Nanobody side chains against a bacterial carrier domain

The binding site on this carrier domain-containing protein from Pseudomonadota mixes hydrophobic side chains with polar and acidic ones. A binder has to cover the former without stranding the latter, which lose water on burial and need new partners.

Target sequence: MSSTQPPITALGDAPEQSALENELAVLLVESLNLEIAPSEIAPTAPLYGEGLGLDSIDILEVALEVSRKYGFQLRSDDERNQQIFQSLRSLAAHVAQNRGDS

Starting nanobody (VHH): EVQLLESGGGEVQPGGSLRLSCAASGFDIEYYDMSWYRQAPGKQREWVSTILPFYLTKYAESVKGRFTISRDNAKNTLYLQMSSLRAEDTAVYYCAAGRAGRRGGGGPDYWGQGTLVTVKP

This is the structural model for those sequences.
Amino acid sequence: MSSTQPPITALGDAPEQSALENELAVLLVESLNLEIAPSEIAPTAPLYGEGLGLDSIDILEVALEVSRKYGFQLRSDDERNQQIFQSLRSLAAHVAQNRGDS
Amino acid sequence: EVQLLESGGGEVQPGGSLRLSCAASGFDIEYYDMSWYRQAPGKQREWVSTILPFYLTKYAESVKGRFTISRDNAKNTLYLQMSSLRAEDTAVYYCAAGRAGRRGGGGPDYWGQGTLVTVKP
């Protein structure tokens, strides 16, 4: 049995990924009352630290809103959070993997 | 009362590894910006790494890829895993805590007494 074939988890710039990134951009702007348009958030720009400069309270609020909107839990002590919350793109990828089909 | 107690320092060869621990009492580290700083002889104290609430991590450029900050909320303990150590990493390492939500604020509110790390030339 060969396992050389990679899993099909991301195939370039999928339209569903771009739509989700925009949806999350709107969520960020609205939840945090940011004074920018959602389209001004570069999808790969860091959310905390440089980039948007969100602090830990901002991230907590985003995590709560994402959990509510998409129906899954983001744990505060999850080591993967540092990757999940790096950018809109990484957050969208995580949401896509964890929300169920309905 | 807040207390921070570092341990795990010692002597190591270049390229070696050490893990520092910081046992905290008087508050829950999960809700604080927890940091490591270091001070080499004759130099100013410098920031090394911070772990924010929600397990978000930041690193000084000089240690990226070599040091890993982590925490164990059940033990209320902060860690710094140091790898690929170099002579310039020789310093007293300090654990520090600051209130969450600061954006470039005035630095930590609480400090430990430090643990010495010596990387032999």

Residues are numbered sequentially along each chain rather than by an antibody scheme, and every substitution is in the binder. All structures and binding outcomes here are computer predictions, not measurements.

The first design changes Glu30 to Lys, Phe54 to Leu, Leu56 to Met and Gly101 to Leu. In CDR2, Phe54 lies against a target patch that includes Ile59, Leu60, Ala63 and Phe85, while Leu56 meets target Tyr48, Ile59, Asn81 and Phe85. Glu30 in CDR1 hydrogen bonds to target Ser76, and the Gly101 backbone in CDR3 to target Ser56. The combination is predicted to destabilize binding. No reliable pose emerges, so the loss cannot be traced to particular contacts.

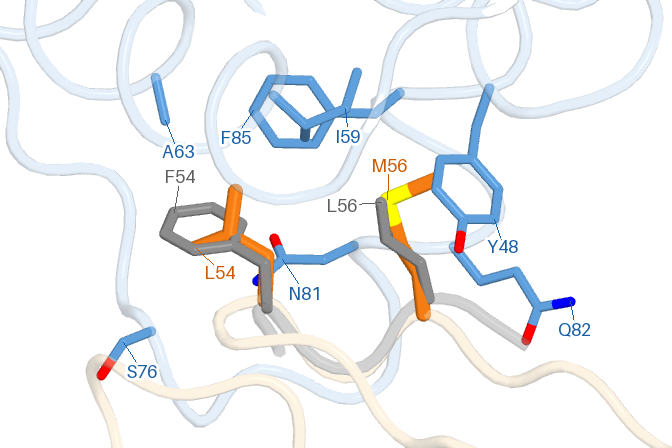
Phe54 to Leu and Leu56 to Met, with old side chains in gray, new ones in orange and target residues, including Tyr48, Ile59 and Phe85, in blue. Dashes in these pictures mark polar contacts in a single prediction; the text counts only contacts that most of the models share.

Again from the starting sequence, a design changes Phe54 to Met, Tyr55 to Ser and Gly101 to Val. Tyr55, in CDR2, rests on target loop residues Asp78 and Glu79 and hydrogen bonds to the latter. The computed effect on binding is unfavorable, and the pose is uncertain. Serine may be too short to reach that loop, but its role is not isolated.

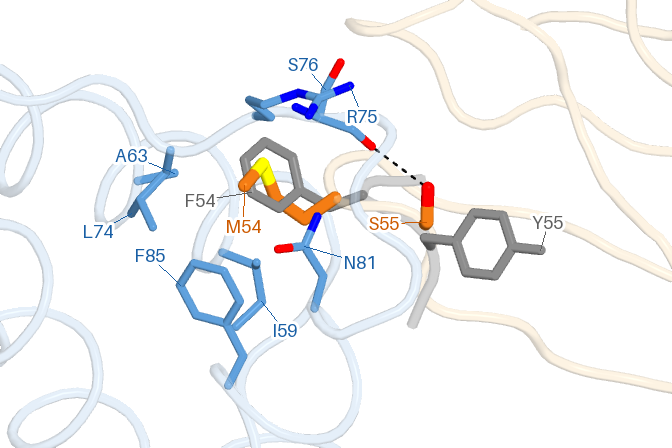
Phe54 to Met and Tyr55 to Ser, with target Ile59, Ala63 and Phe85.

Another design changes Phe54 to Ser, Leu56 to Asn and Gly101 to Asn, the first two at positions that cover target Ile59 and Phe85. The model suggests that affinity is lower than before. It offers no dependable pose, though small polar groups would plausibly be poor partners for these nonpolar helical residues. The starting sequence remains the current lead.

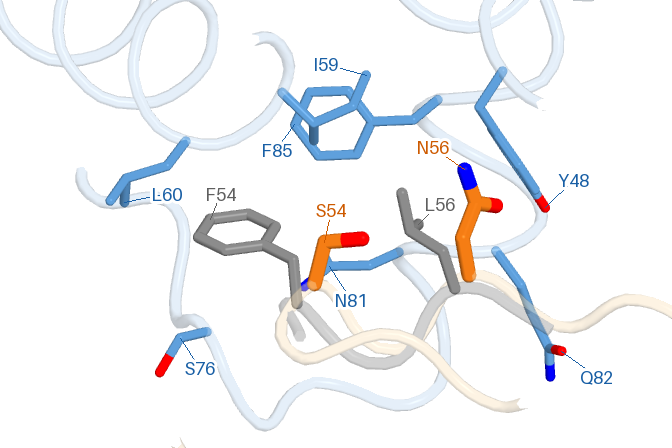
Phe54 to Ser and Leu56 to Asn, laid onto the earlier pose beside target Tyr48, Ile59 and Phe85.

The next design changes only Phe54 to Met, replacing the ring on the hydrophobic patch. The substitution is predicted to stabilize binding, and this design becomes the current lead. Met54 still touches target Ile59, Leu60, Ala63 and Phe85 and keeps a backbone hydrogen bond to target Asn81. Binder Asp33 gains a hydrogen bond to target Ser56 and binder Pro53 reaches target Leu60, while the hydrogen bonds from binder Tyr55 and Gly101 disappear. A flexible thioether may preserve the nonpolar contact while letting its neighbors settle differently. Methionine alone therefore does not explain the earlier loss with Ser55 and Val101 in the binder.

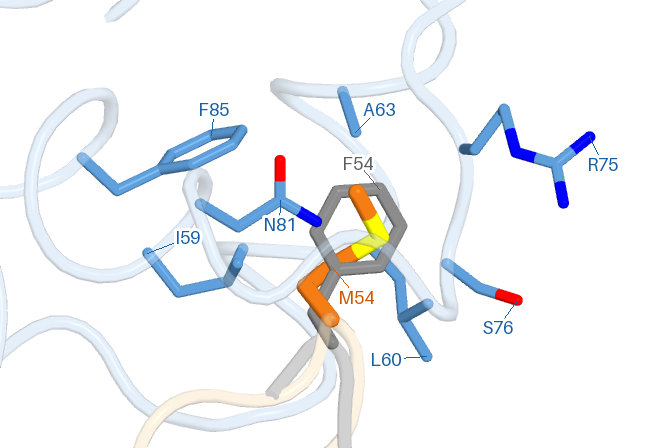
Phe54 to Met, with target Ile59, Leu60, Ala63 and Phe85.

From this lead, a design changes Met54 to Trp, Leu56 to Trp, Thr57 to Ser and Arg103 to Asn. The first two cover the hydrophobic patch, Thr57 hydrogen bonds to target Gln82, and Arg103 grazes target Asp55. The computed effect on binding is strongly unfavorable, with no credible pose. Two bulky indoles may overcrowd the patch, although the other substitutions could contribute.

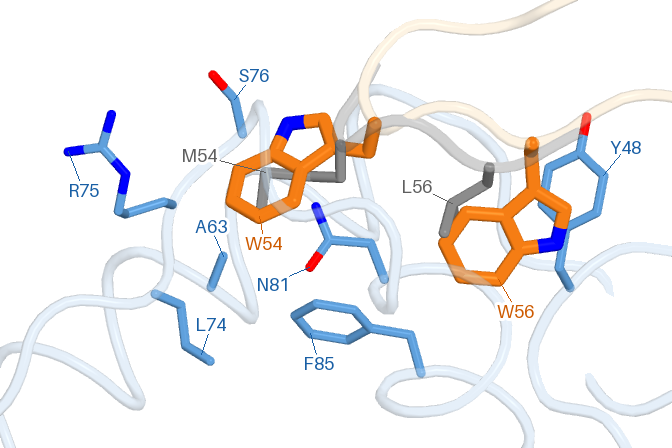
Met54 to Trp and Leu56 to Trp, with target Tyr48, Ala63 and Phe85.

Tyr55 to Leu replaces a ring that now rests against target Asp77 and Glu79. The model suggests that affinity stays about where it was, and the substitution is set aside. Leu55 retains the contact with target Asp77, while binder Thr57 stops packing against target Gln82. The ring and its hydroxyl appear dispensable here.

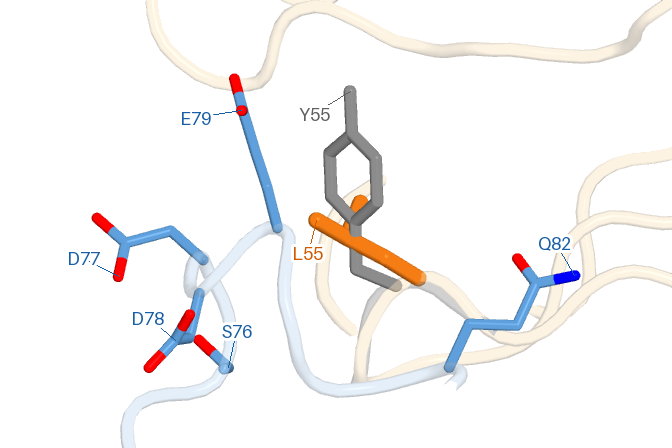
Tyr55 to Leu, with target Asp77, Asp78 and Glu79.

Glu30 to Tyr and Met54 to Thr together alter a hydrogen bond partner of target Ser76 and the main contact with the hydrophobic patch. The pair is predicted to destabilize binding greatly, and the binder cannot be placed reliably. Short, polar threonine probably covers the patch poorly, though the tyrosine may share responsibility.

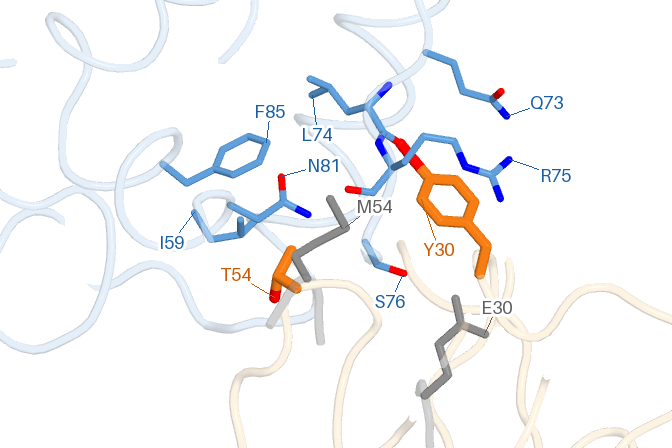
Met54 to Thr and Glu30 to Tyr, with target Ile59, Ser76 and Phe85.

Ala100 to Pro changes a CDR3 residue that only brushes target Ser56 and Ile57. The computed effect on binding is essentially null, and the current lead stands. Proline touches the same residues just as lightly. Binder Arg102 gains salt bridges to target Asp58 and Glu61, perhaps without net benefit because exposed charges already interact well with water.

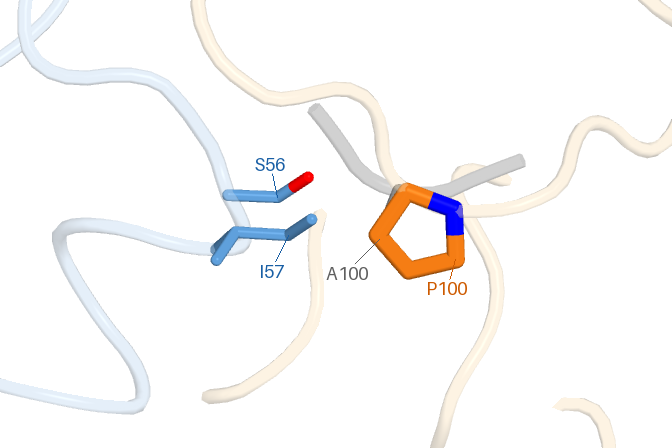
Ala100 to Pro, with target Ser56 and Ile57.

The next design changes Leu52 to Ala, Pro53 to Leu, Met54 to Phe and Gly101 to Val. Leu52 skims target Tyr48 and Ser56, Pro53 rests on target Ser56 and Leu60, Met54 covers the patch, and Gly101 lightly touches target Asp55 through Ile57. The model suggests that affinity is higher than before, and all four substitutions enter the current lead. Ala52 now sits against target Tyr48, Leu53 against target Ser56 and Phe54 on the patch, while Val101 makes little contact. Binder Arg102 pairs with target Asp58 and Glu61, and binder Glu30 leaves target Ser76. A smaller residue at 52 and removal of the proline may let CDR2 reseat, but no substitution can be credited alone, including the restored phenylalanine.

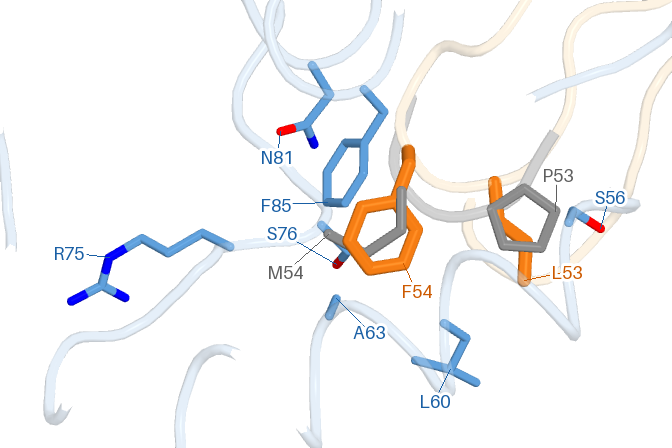
Met54 to Phe and Pro53 to Leu, with target Ser56, Leu60, Ala63 and Phe85.

Tyr55 to Phe is then paired with Arg103 to His. Tyr55 lies along target Asp77 through Glu79, and Arg103 forms a salt bridge with target Asp58 and a backbone hydrogen bond with target Asp55. The pair is predicted to be neutral for binding and is not kept. Phe55 stays on the loop and adds a backbone hydrogen bond to target Gln82, while His103 retains only its backbone bond. The hydroxyl and salt bridge seem to matter little, unless gains and losses cancel.

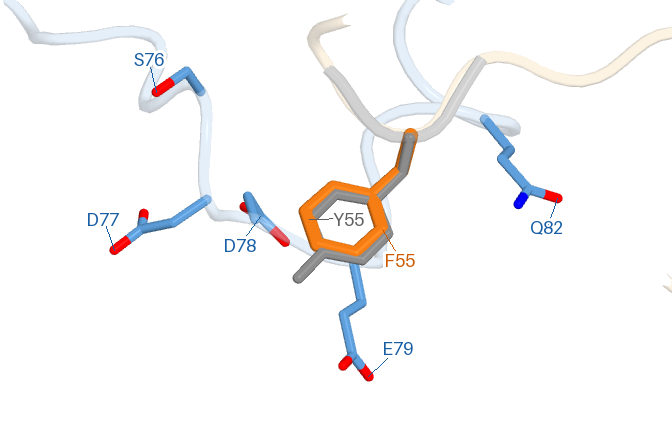
Tyr55 to Phe, with target Asp77, Glu79 and Gln82.

Arg99 to Leu changes a CDR3 residue with no persistent target contact. The computed effect on binding is unfavorable. Leucine makes no lasting contact either, so contacts do not explain the result. Altered loop shape or weaker attraction to the acidic target is possible.

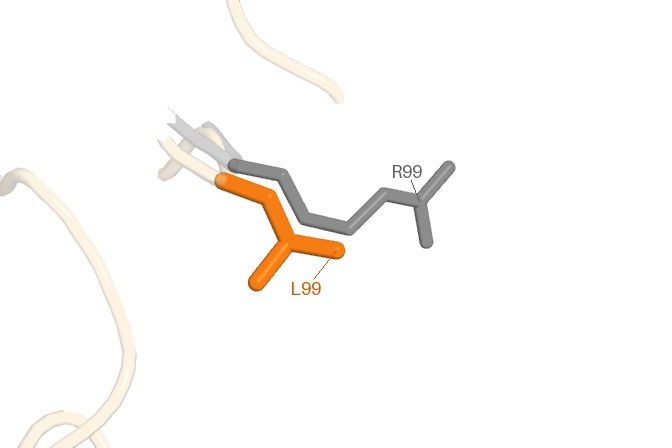
Arg99 to Leu, with no target residue near enough to be drawn.

Leu53 to Asp replaces the side chain lying against target Ser56. The substitution is predicted to be strongly destabilizing for binding, and no trustworthy pose results. A likely cause is the cost of stripping water from a carboxylate close to an already acidic surface.

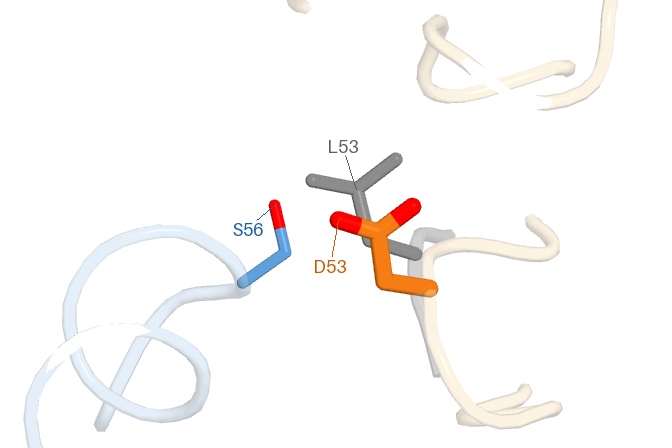
Leu53 to Asp, laid onto the earlier pose beside target Ser56.

Another design changes Asp33 to Asn and Lys58 to Phe. Asp33 in CDR1 hydrogen bonds to target Ser56, and Lys58 in CDR2 leans on target Tyr48. The computed effect on binding is strongly unfavorable, and the pose is unresolved. The neutral amide may accept the hydrogen bond less well, or the rigid ring may fit poorly where lysine can bend.

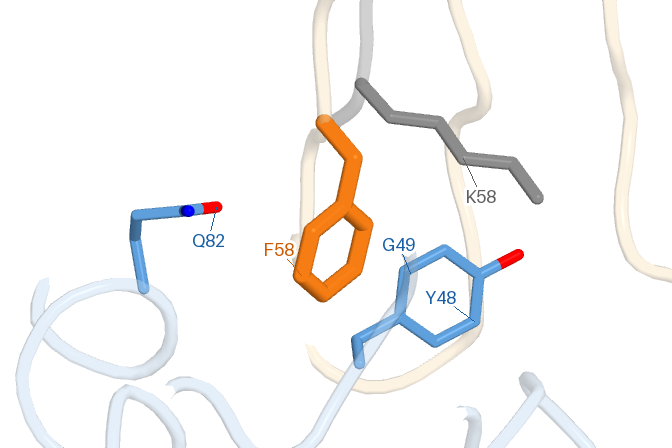
Lys58 to Phe, with target Tyr48, Gly49 and Gln82.

Tyr55 to Leu and Ala100 to Pro are next combined. In the current lead, Tyr55 lines the target's acidic loop and Ala100 touches target Ile57. The model suggests that the pair leaves affinity higher than before, and both are carried forward. Leu55 contacts target Asp77, and Pro100 rests on target Ser56 and Ile57. Binder Phe54 regains its backbone hydrogen bond to target Asn81, and binder Leu56 gains contact with target Asn81 and Phe85. Proline may stiffen CDR3 while leucine gives CDR2 room to settle. Each was neutral alone in an earlier lead, so the benefit may depend on their pairing or on the intervening substitutions.

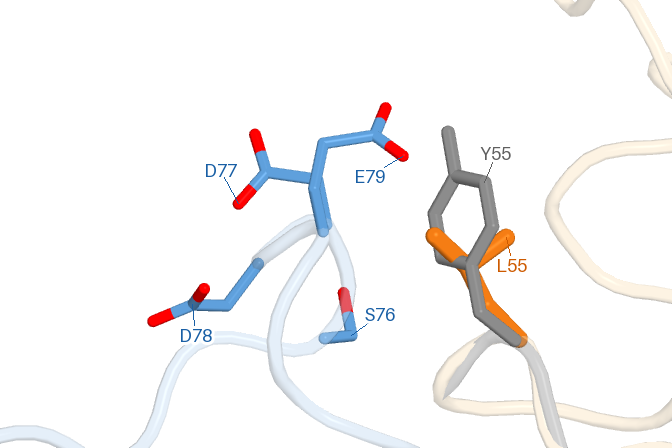
Tyr55 to Leu, with target Ser76 through Glu79.

From this lead, a design changes Asp33 to His and Arg102 to Gly. Asp33 still hydrogen bonds to target Ser56, while Arg102 lies against target Ile57 and forms a salt bridge with target Glu61. The pair is predicted to destabilize binding severely, and no settled pose is found. Histidine may be a poor substitute for the carboxylate, and glycine has no side chain to make either of the arginine's contacts, but the two effects cannot be separated.

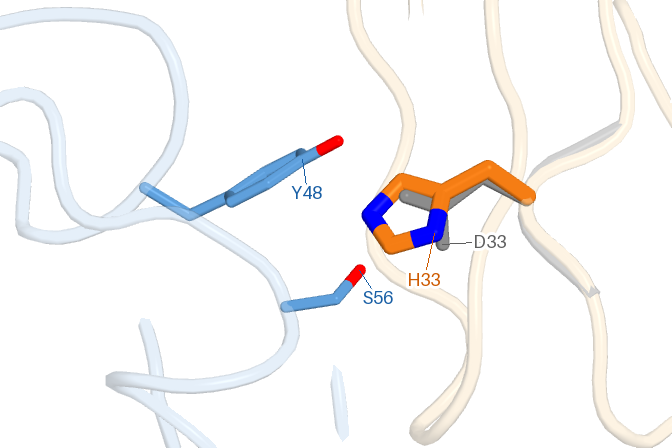
Asp33 to His, laid onto the earlier pose beside target Tyr48 and Ser56.

Leu55 to Asp changes the residue that now touches target Asp77. The computed effect on binding is unfavorable. The new aspartate only grazes target Gln82, and target Asn81 loses both its hydrogen bond with binder Phe54 and its contact with binder Leu56. Repulsion from the acidic loop is a reasonable explanation, since the larger, uncharged tyrosine, phenylalanine and leucine are all accommodated here.

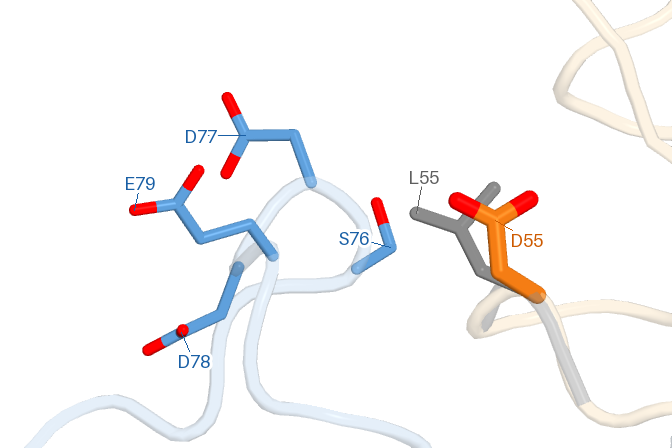
Leu55 to Asp, with target Asp77, Asp78 and Glu79.

Asp33 to Ser and Ala52 to Thr together alter the hydrogen bond partner of target Ser56 and the methyl group beside target Tyr48. The model suggests that affinity is far lower than before, and it gives no reliable pose. Serine may be too short to keep the hydrogen bond, or branched threonine may crowd target Tyr48. Neither is tested alone.

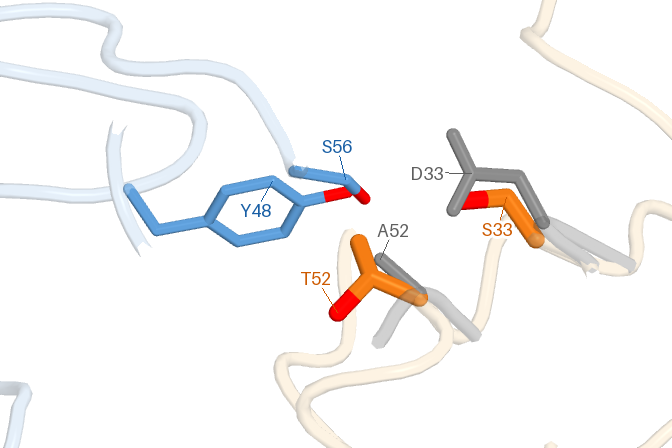
Ala52 to Thr and Asp33 to Ser, laid onto the earlier pose beside target Tyr48 and Ser56.

Another design changes Lys58 to Gln, Gly98 to Glu and Arg103 to Gly. Lys58 leans on target Tyr48, Gly98 in CDR3 has no lasting target contact, and the Arg103 backbone hydrogen bonds to target Asp55. The combination is predicted to stabilize binding and becomes the current lead. Gln58 hydrogen bonds to target Tyr48 and lies against both it and target Gly49, whereas neither Glu98 nor Gly103 holds a persistent contact. The flexible amide plausibly suits this target loop, although the CDR3 substitutions could also act through loop shape.

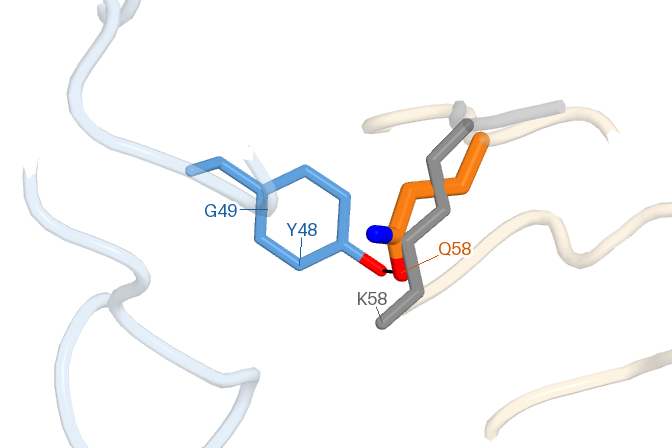
Lys58 to Gln, with target Tyr48 and Gly49.

This last design is the best overall. It is predicted to bind far better than the starting nanobody, with moderate confidence in the modelled interface.

Final nanobody: EVQLLESGGGEVQPGGSLRLSCAASGFDIEYYDMSWYRQAPGKQREWVSTIALFLLTQYAESVKGRFTISRDNAKNTLYLQMSSLRAEDTAVYYCAAERPVRGGGGGPDYWGQGTLVTVKP

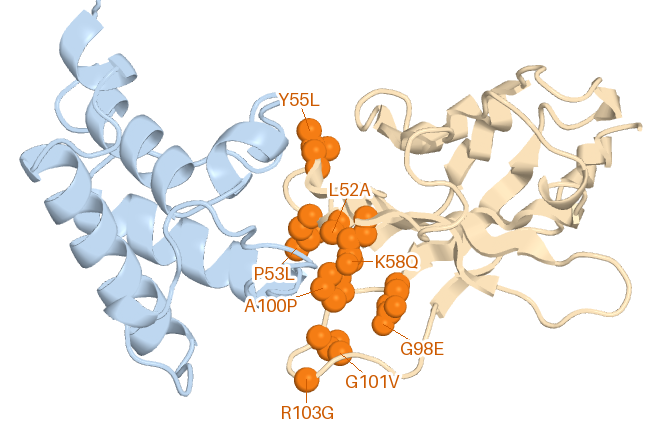
The whole final complex, with the target in pale blue, the binder in pale orange and side chains that differ from the start as orange spheres.

The predictions favor an interface carried by CDR2. Binder position 54 suits phenylalanine or methionine against target Ile59, Leu60, Ala63 and Phe85, with its backbone bonded to target Asn81 and binder Leu56 extending the nonpolar cover. Around this core, the favored binder has a small Ala52 and a hydrogen-bonding Gln58 at target Tyr48, a nonpolar Leu53 on target Ser56, and an uncharged Leu55 beside the acidic loop. Binder Asp33 bonds to target Ser56, binder Pro100 rests on target Ile57, and binder Arg102 and framework Lys64 pair with target Glu61 and Glu50, respectively. The clearest things to avoid are aspartate at binder positions 53 and 55 and leucine in place of binder Arg99. With less certainty, because they were tried only in combination, the predictions also disfavor replacing binder Asp33 and placing tryptophan or small polar side chains at binder positions 54 and 56.